# Mutations in a nanobody designed against olivetolic acid cyclase

The target is olivetolic acid cyclase from Cannabis sativa.

Target sequence: MAVKHLIVLKFKDEITEAQKEEFFKTYVNLVNIIPAMKDVYWGKDVTQKNKEEGYTHIVEVTFESVETIQDYIIHPAHVGFGDVYRSFWEKLLIFDYTPRK

Starting nanobody, numbered sequentially along the chain: EVQLVESGGGLVQPGGSLRLSCAASGFTLSKYPSSWVRQAPGKGLEWIGTITLTGITFYNPSLKSLVTISRDNSKNTLYLQMNSLRAEDTATYYCAAGPYFYSGGGYEEIGYWGQGTTVTVSS

Backbone model:
């Protein structure tokens, strides 16, 4: 069963737009390095209905199963990404779900 | 014409060190992520590491203690420093650069690849 891995994030105030672009380009490129990752999309919140919460961006990744998420979590490229970029975000909200119609 | 040319391979004794170079022409290397990948005889591709546009490096943890990736933007050249080489490090070493590296999907879909340089570790 396919699983969607959603990451909703708030960047620290000091992070520039250029740094955010680098963050997402680097994250998206993990799909070319980590076999478990299928399809990656990201975007800004366009309606801002919950702007007082401070979250501004979302990433969506598709995995073939919950097991393959574990492969991604421990993959050296993902661990290394986290080591470099965790200082960019203030907070994250993560959901993993199996899409239902 | 876009080209990546690896060099620096050869015969090295166990415990030795070697620095591989990858010279890029026809595009600016620092505008893309760049990777080193190797293929031992009879084996599949093994990712070594990747350097980002801003110079941040990621390594395969099984190789992290052996390798260092760097880039010299003024020379448009990517480097792989390898230390404490062992026989299992015998392989053809490739550099790859472009928007993406994709370990499971065939390398021509990812961007530019070099032709490879062969490293043989033998006593």
């Amino acid at each position: 069963m396919a699983v969607k891995h959603l990451i909703v994030l708030k960047f620290k105030d000091e992070i520039t737009e250029a740094q955010k672009e680098e963050f997402f380009k680097t994250y998206v490129n993990l799909v070319n390095i980590i076999p478990a990752m299928k399809d990656v999309y990201w975007g800004k919140d366009v309606t801002q209905k919950n702007k007082e919460e401070g979250y501004t961006h979302i990433v969506e990744v598709t995995f073939e199963s919950v097991e393959t998420i574990q492969d991604y979590i421990i993959h050296p490229a993902h661990v290394g990404f986290g080591d470099v970029y965790r200082s960019f975000w203030e907070k994250l909200l993560i959901f993993d779900y199996t899409p239902r119609k | 014409e876009v080209q990546l040319v690896e060099s620096g391979g050869g015969l090295v004794q166990p415990g030795g060190s070697l620095r591989l170079s990858c010279a890029a022409s026809g595009f600016t290397l620092s505008k893309y992520p760049s990777s080193w990948v190797r293929q031992a005889p009879g084996k599949g591709l093994e990712w070594i590491g990747t350097i980002t546009l801003t110079g941040i490096t990621f390594y395969n943890p099984s190789l992290k203690s052996l390798v260092t990736i760097s880039r010299d933007n003024s020379k448009n050249t990517l480097y792989l420093q390898m230390n404490s080489l062992r026989a299992e490090d015998t392989a053809t070493y490739y550099c790859a650069a472009g928007p993406y590296f994709y370990s499971g999907g065939g390398y021509e879909e990812i961007g530019y690849w070099g032709q490879g340089t062969t490293v043989t570790v033998s006593s």

All structures and binding outcomes here come from computation, not experiment.

1. The first step makes P99W and F101Y in the binder's CDR3. The starting nanobody, which is the initial working design, has no reliable pose, so neither old residue has assignable contacts. The predicted verdict is binding as poor as before. The larger aromatic side chains leave the pose unresolved, and the mutations are dropped.

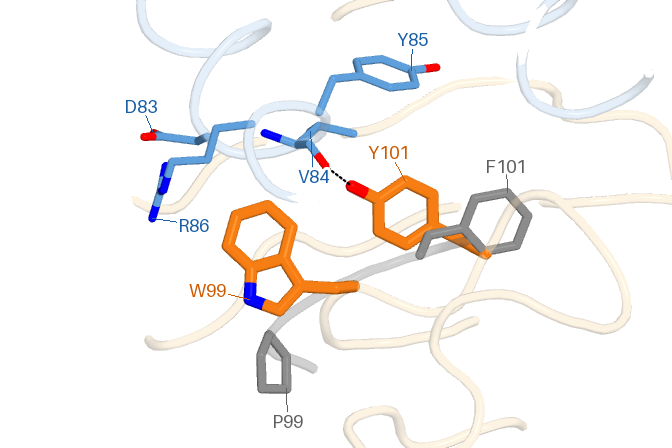
P99W and F101Y with target Asp83, Val84, Tyr85 and Arg86, the old binder overlaid on the new pose (old side chains gray, new ones orange, target residues blue). Dashes in these pictures mark polar contacts in a single prediction; the text goes by what most predictions agree on, which may be fewer bonds.

2. T54S and I56S shrink two CDR2 residues that have no established partners. Were the binder to take them on, the expected result would be no change in its poor binding. No credible pose emerges, and the working design stays.

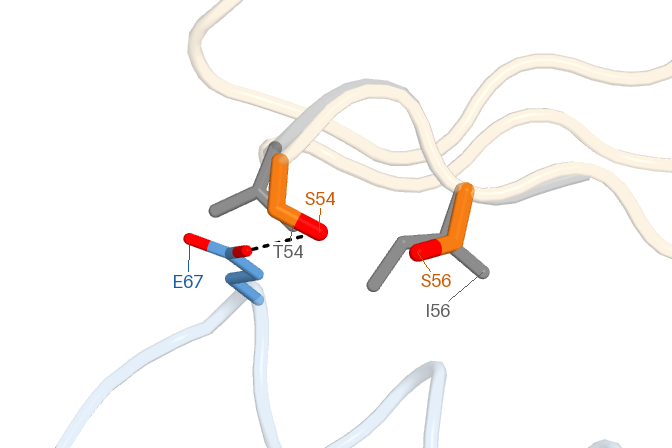
T54S and I56S with target Glu67, the old binder overlaid on the new pose.

3. T52Q and F58L lengthen a polar side chain and remove a ring in CDR2, where the old contacts are likewise unknown. Computed affinity turns out unchanged. The variant cannot be placed reliably and is set aside.

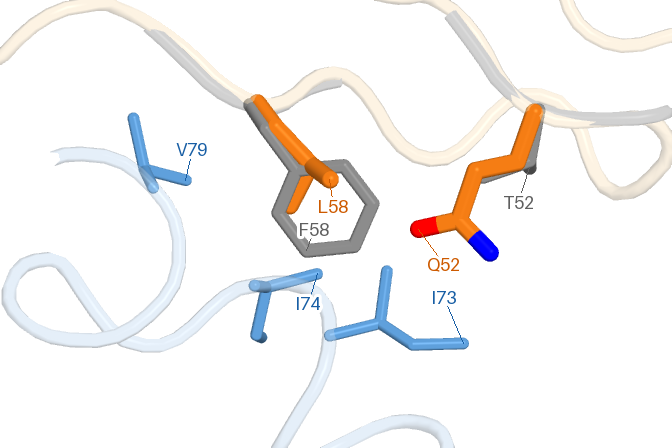
T52Q and F58L with target Ile73, Ile74 and Val79, the old binder overlaid on the new pose.

4. T52H and Y102H put histidines at CDR2 and CDR3 positions without defined contacts. For this variant, binding is predicted to remain equally poor. Its placement is still uncertain, and neither mutation is kept.

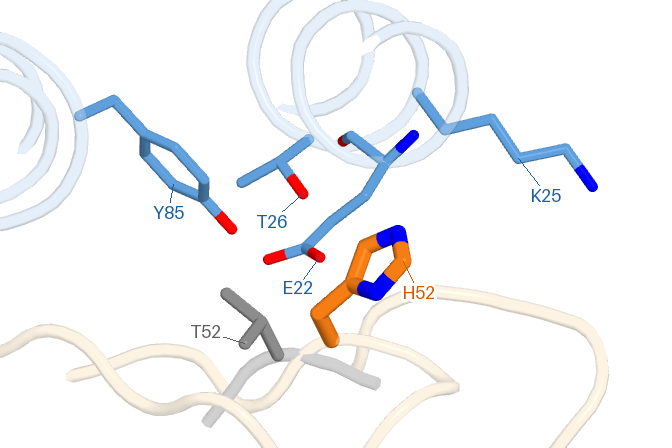
T52H with target Glu22, Lys25, Thr26 and Tyr85.

5. T52Y and S103F exchange two small hydroxyl residues, neither with known partners, for aromatics. Against the working design, modelled affinity is similar. The added bulk yields no dependable interface and is not retained.

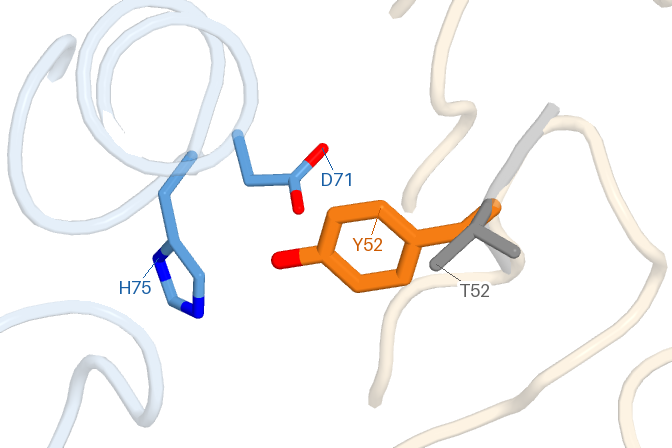
T52Y with target Asp71 and His75, the old binder overlaid on the new pose.

6. P33L in CDR1 accompanies S103F, again with no old contacts to compare. The variant is expected to bind as weakly as the working design. It too lacks a settled pose and is dropped.

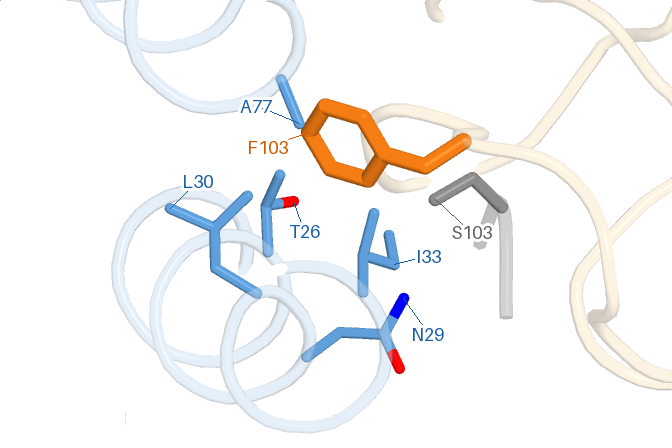
S103F with target Thr26, Asn29, Leu30, Ile33 and Ala77, the old binder overlaid on the new pose.

7. P99T alone replaces the CDR3 proline, whose contacts are undefined. The predicted verdict is greatly improved binding, and this becomes the working design. A credible pose appears, with binder Thr99 resting against target Lys25 and Val28. Replacing proline restores a backbone NH and relaxes a constraint, which may let the loop fit the target helix. Losing proline is not always enough, however, since the variant in step 1 also lacks it.

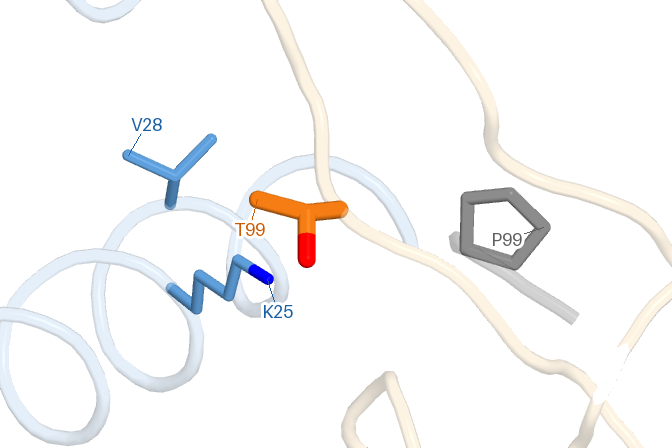
P99T with target Lys25 and Val28.

8. S35V in CDR1 and Y100F in CDR3 each remove a hydroxyl. Binder Ser35 touches target Ile33, and binder Tyr100 touches target Val31. Were the binder to take on both, the predicted result would be better binding, so both are carried forward. Binder Val35 still meets target Ile33, while binder Phe100 lies against target Lys25. The ring may suit the hydrocarbon stretch of that lysine, though this step alone cannot separate the two mutations.

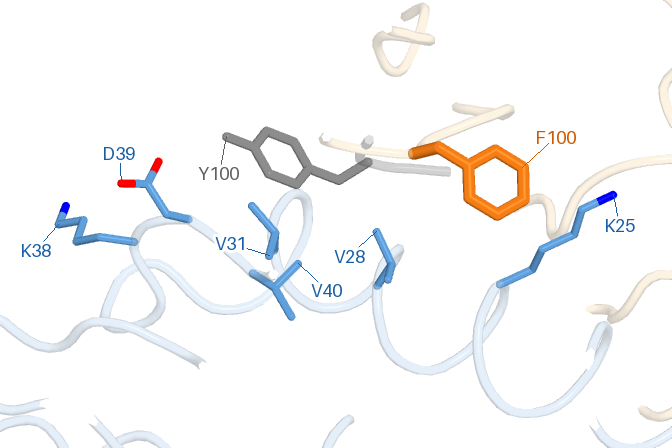
Y100F with target Lys25, Val28, Val31 and Lys38 to Val40.

9. S103G removes a CDR3 side chain that has no consistent target contact. Predicted affinity turns out lower, and serine stays. Binder Gly103 forms a main-chain hydrogen bond with target Trp42, and binder Phe101 gains a backbone hydrogen bond to the same residue and packing with target Val31 and Val40. Binder Pro33, however, loses target Thr26. That loss, or the cost of ordering a more flexible loop, may outweigh the gains.

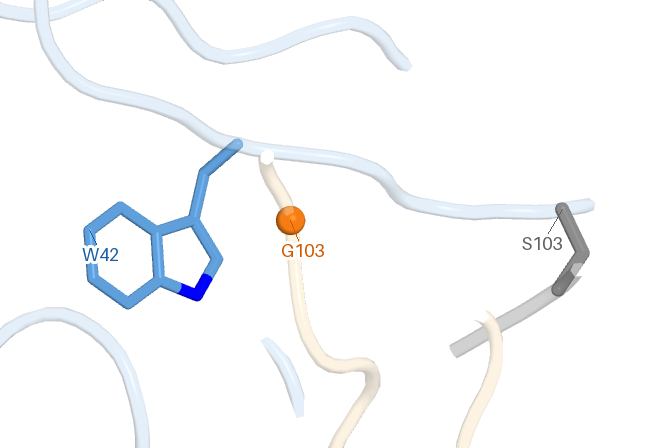
S103G with target Trp42, the old binder overlaid on the new pose.

10. P33E and S103L alter binder Pro33, which nestles against target Lys25, Thr26 and Asn29, and the unengaged binder Ser103. For this variant, modelled binding deteriorates sharply, and it is discarded. No reliable pose remains. A flexible, charged glutamate may fit badly where a compact ring sits, but the leucine could also be responsible.

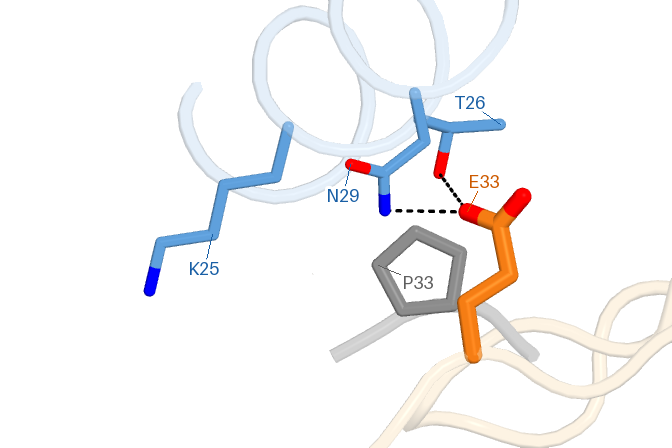
P33E with target Lys25, Thr26 and Asn29.

11. P33Q and F100Y change that same proline and binder Phe100, which leans on target Lys25. Against the working design, predicted affinity is far lower, and neither is kept. The pose shifts: binder Gln33 hydrogen-bonds to target Asn29, and binder Tyr100 meets target Lys25 and Val28. Binder Lys31 and Leu53 release target Lys25, binder Thr52 gains target Thr26, and binder Ile56 trades target Val84 for Glu22 and Tyr85. The new arrangement apparently fits less well, with neither mutation singled out as the cause.

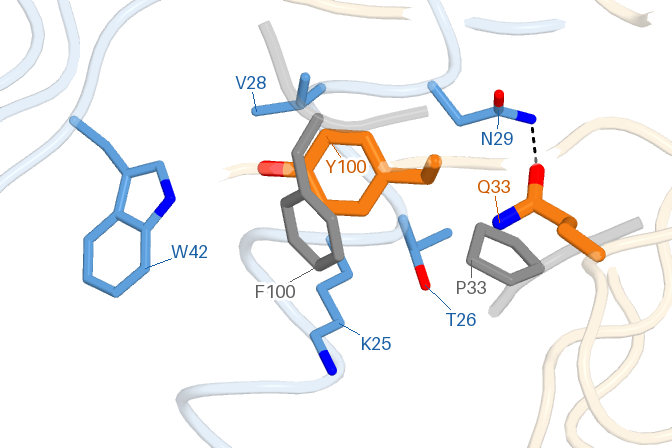
P33Q and F100Y with target Lys25, Thr26, Val28, Asn29 and Trp42.

12. F100Y alone returns a hydroxyl to the ring that contacts target Lys25. The variant is predicted to bind far less strongly and is rejected. Its pose is no longer trustworthy. It differs from the step 7 design only by valine in place of serine at binder position 35, which suggests a poor pairing of Val35 with Tyr100 rather than a general penalty on tyrosine.

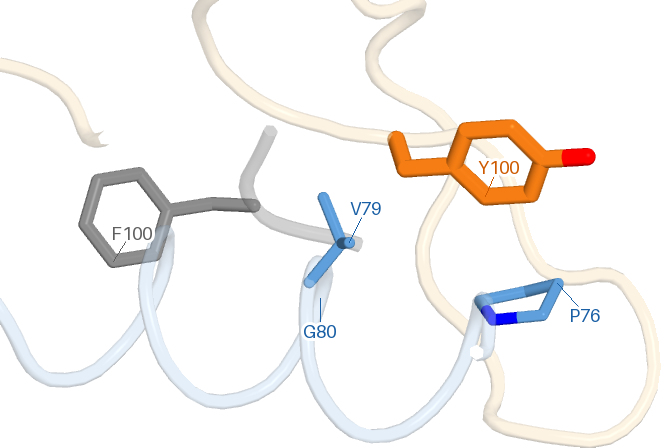
F100Y with target Pro76, Val79 and Gly80, the old binder overlaid on the new pose.

13. F100E and Y102W replace the ring on target Lys25 and a binder tyrosine that only grazes target Tyr41. The computed verdict is much worse binding, and the working design stands. The variant has no dependable pose. Glutamate could in principle pair with the lysine, but lost aromatic packing, the bulkier tryptophan, or both may prevent a fit.

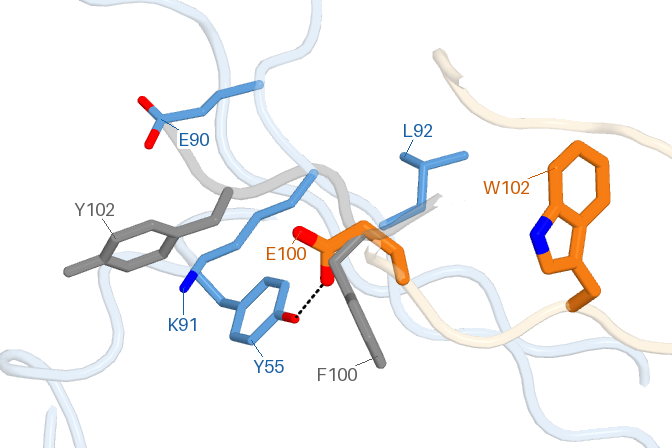
F100E and Y102W with target Tyr55, Glu90, Lys91 and Leu92, the old binder overlaid on the new pose.

14. F100Y and F101Y add hydroxyls to binder Phe100, on target Lys25, and binder Phe101, which brushes target Val28 and Val40. Were the binder to adopt them, the expected result would be weaker binding, so they are dropped. Binder Tyr100 moves to target Trp42, while binder Tyr101 finds no steady partner. Contacts form elsewhere, including backbone hydrogen bonds to target Asn29 and Tyr41, but binder Thr52 loses its hydrogen bond to target Glu22 and binder Ile56 leaves target Val84. A loosened CDR2 may explain the decline.

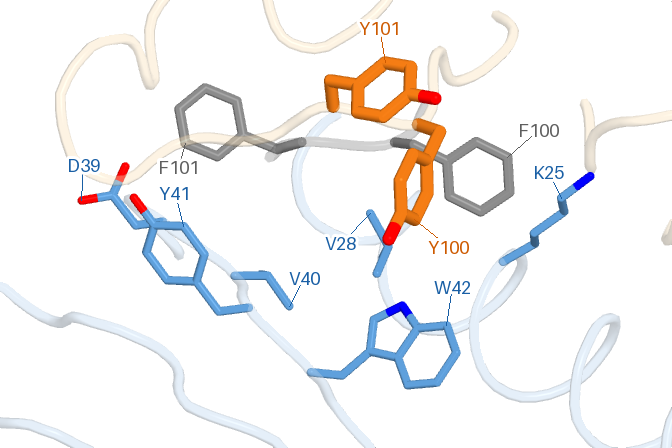
F100Y and F101Y with target Lys25, Val28 and Asp39 to Trp42.

15. T99Y and F100Y replace binder Thr99, now hydrogen-bonded to target Asn32, and the phenylalanine on target Lys25. Predicted affinity turns out about the same, and the working design is retained. Binder Tyr99 covers target Lys25 and Val28, binder Tyr100 reaches target Val31, and binder Gly98 forms a backbone hydrogen bond to target Asn32. CDR3 also gains target Met37 and Val40, while binder Pro33 loses target Thr26. Compared with step 12, T99Y offsets the cost of F100Y, perhaps by taking over the packing on the lysine.

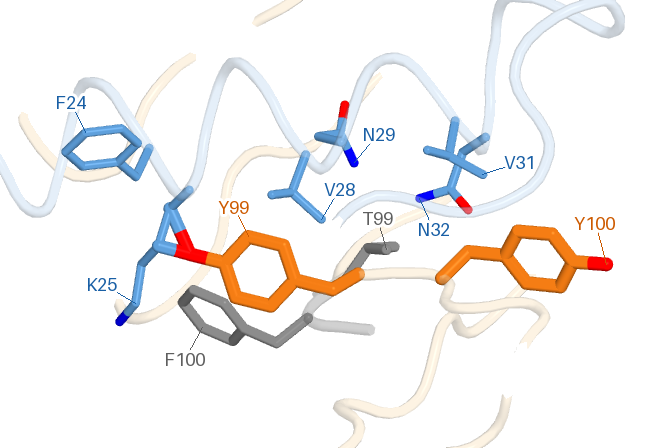
T99Y and F100Y with target Phe24, Lys25, Val28, Asn29, Val31 and Asn32.

16. V35N and F100Y change the binder residues touching target Ile33 and Lys25, respectively. For this variant, predicted binding improves, and it becomes the working design. Binder Asn35 keeps target Ile33 and adds a hydrogen bond to target Asn29, while binder Tyr100 lies across target Val28 and Val31. Only position 35 differs from step 12, so the recovery belongs to asparagine, probably because its amide finds a polar partner that valine cannot use.

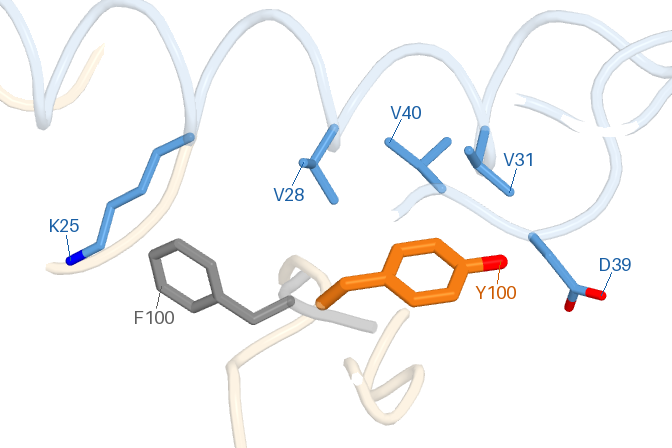
F100Y with target Lys25, Val28, Val31, Asp39 and Val40.

17. K31D and P33F alter CDR1, where binder Lys31 makes a backbone hydrogen bond to target Lys25, and binder Pro33 sits against target Lys25, Thr26 and Asn29. Against the working design, modelled affinity is far lower, and both are rejected. Binder Phe33 keeps the proline's partners, but binder Asp31 has no stable contact and the pose shifts. Despite new packing on target Glu22, Leu30 and Pro76, binder Asn35 and Thr52 lose their hydrogen bonds to target Asn29 and Glu22. The larger ring may push the binder out of register, although the charge reversal could contribute.

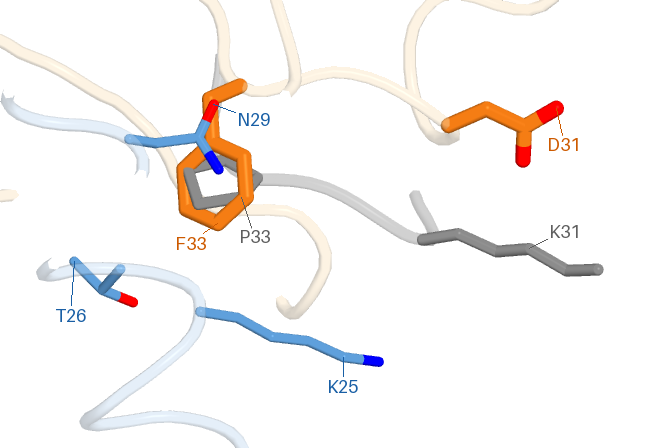
K31D and P33F with target Lys25, Thr26 and Asn29.

The best design comes from step 16. It differs from the start only by S35N and P99T, has a confidently modelled interface and is predicted to bind far better.

Final sequence: EVQLVESGGGLVQPGGSLRLSCAASGFTLSKYPSNWVRQAPGKGLEWIGTITLTGITFYNPSLKSLVTISRDNSKNTLYLQMNSLRAEDTATYYCAAGTYFYSGGGYEEIGYWGQGTTVTVSS

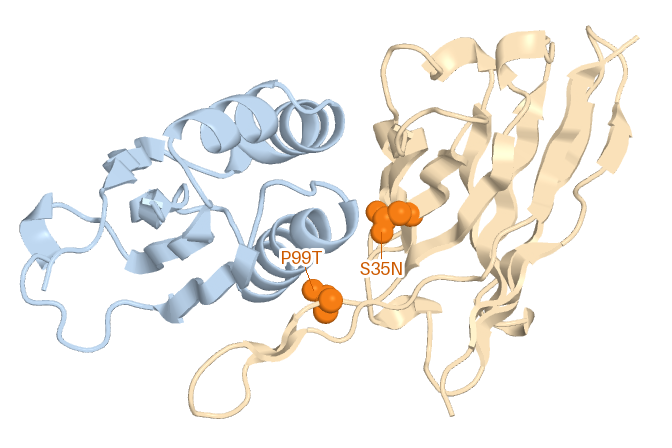
The final complex, with the target pale blue, the binder pale orange and the side chains that differ from the start as orange spheres.

The predictions favor a binder that grips the target's helical stretch from Glu22 to Ile33 with all three loops. In CDR1, they favor compact Pro33 against target Lys25, Thr26 and Asn29, an amide at binder position 35 to hydrogen-bond with target Asn29, and a backbone bond from binder Lys31 to target Lys25. In CDR3, they favor threonine over proline at 99 and an aromatic ring at 100, with tyrosine covering target Val28 and Val31 when paired with binder Asn35. Binder Gly98 bonds through its backbone to target Asn32, and binder Tyr107 meets target Trp42.

In CDR2, the hydroxyl residues Thr52 and Thr54 hydrogen-bond to target Glu22. Hydrophobic binder residues supply the packing: Leu53 on target Lys25, Ile56 on target Val84, and Phe58 on target Thr26, Gly80, Phe81 and Val84. Framework Trp47 and Asn60 extend the interface to target Pro76. These roles rest on the modelled structure, as no step tests them in a settled pose.

The predictions argue against glycine at binder position 103 and against pairing Val35 with Tyr100 without a compensating change. They also disfavor replacing binder Pro33 or placing acids at 31 or 100, though that evidence comes only from paired mutations. Variants that gain new contacts while losing established CDR1 or CDR2 contacts are predicted to bind no better, and usually worse.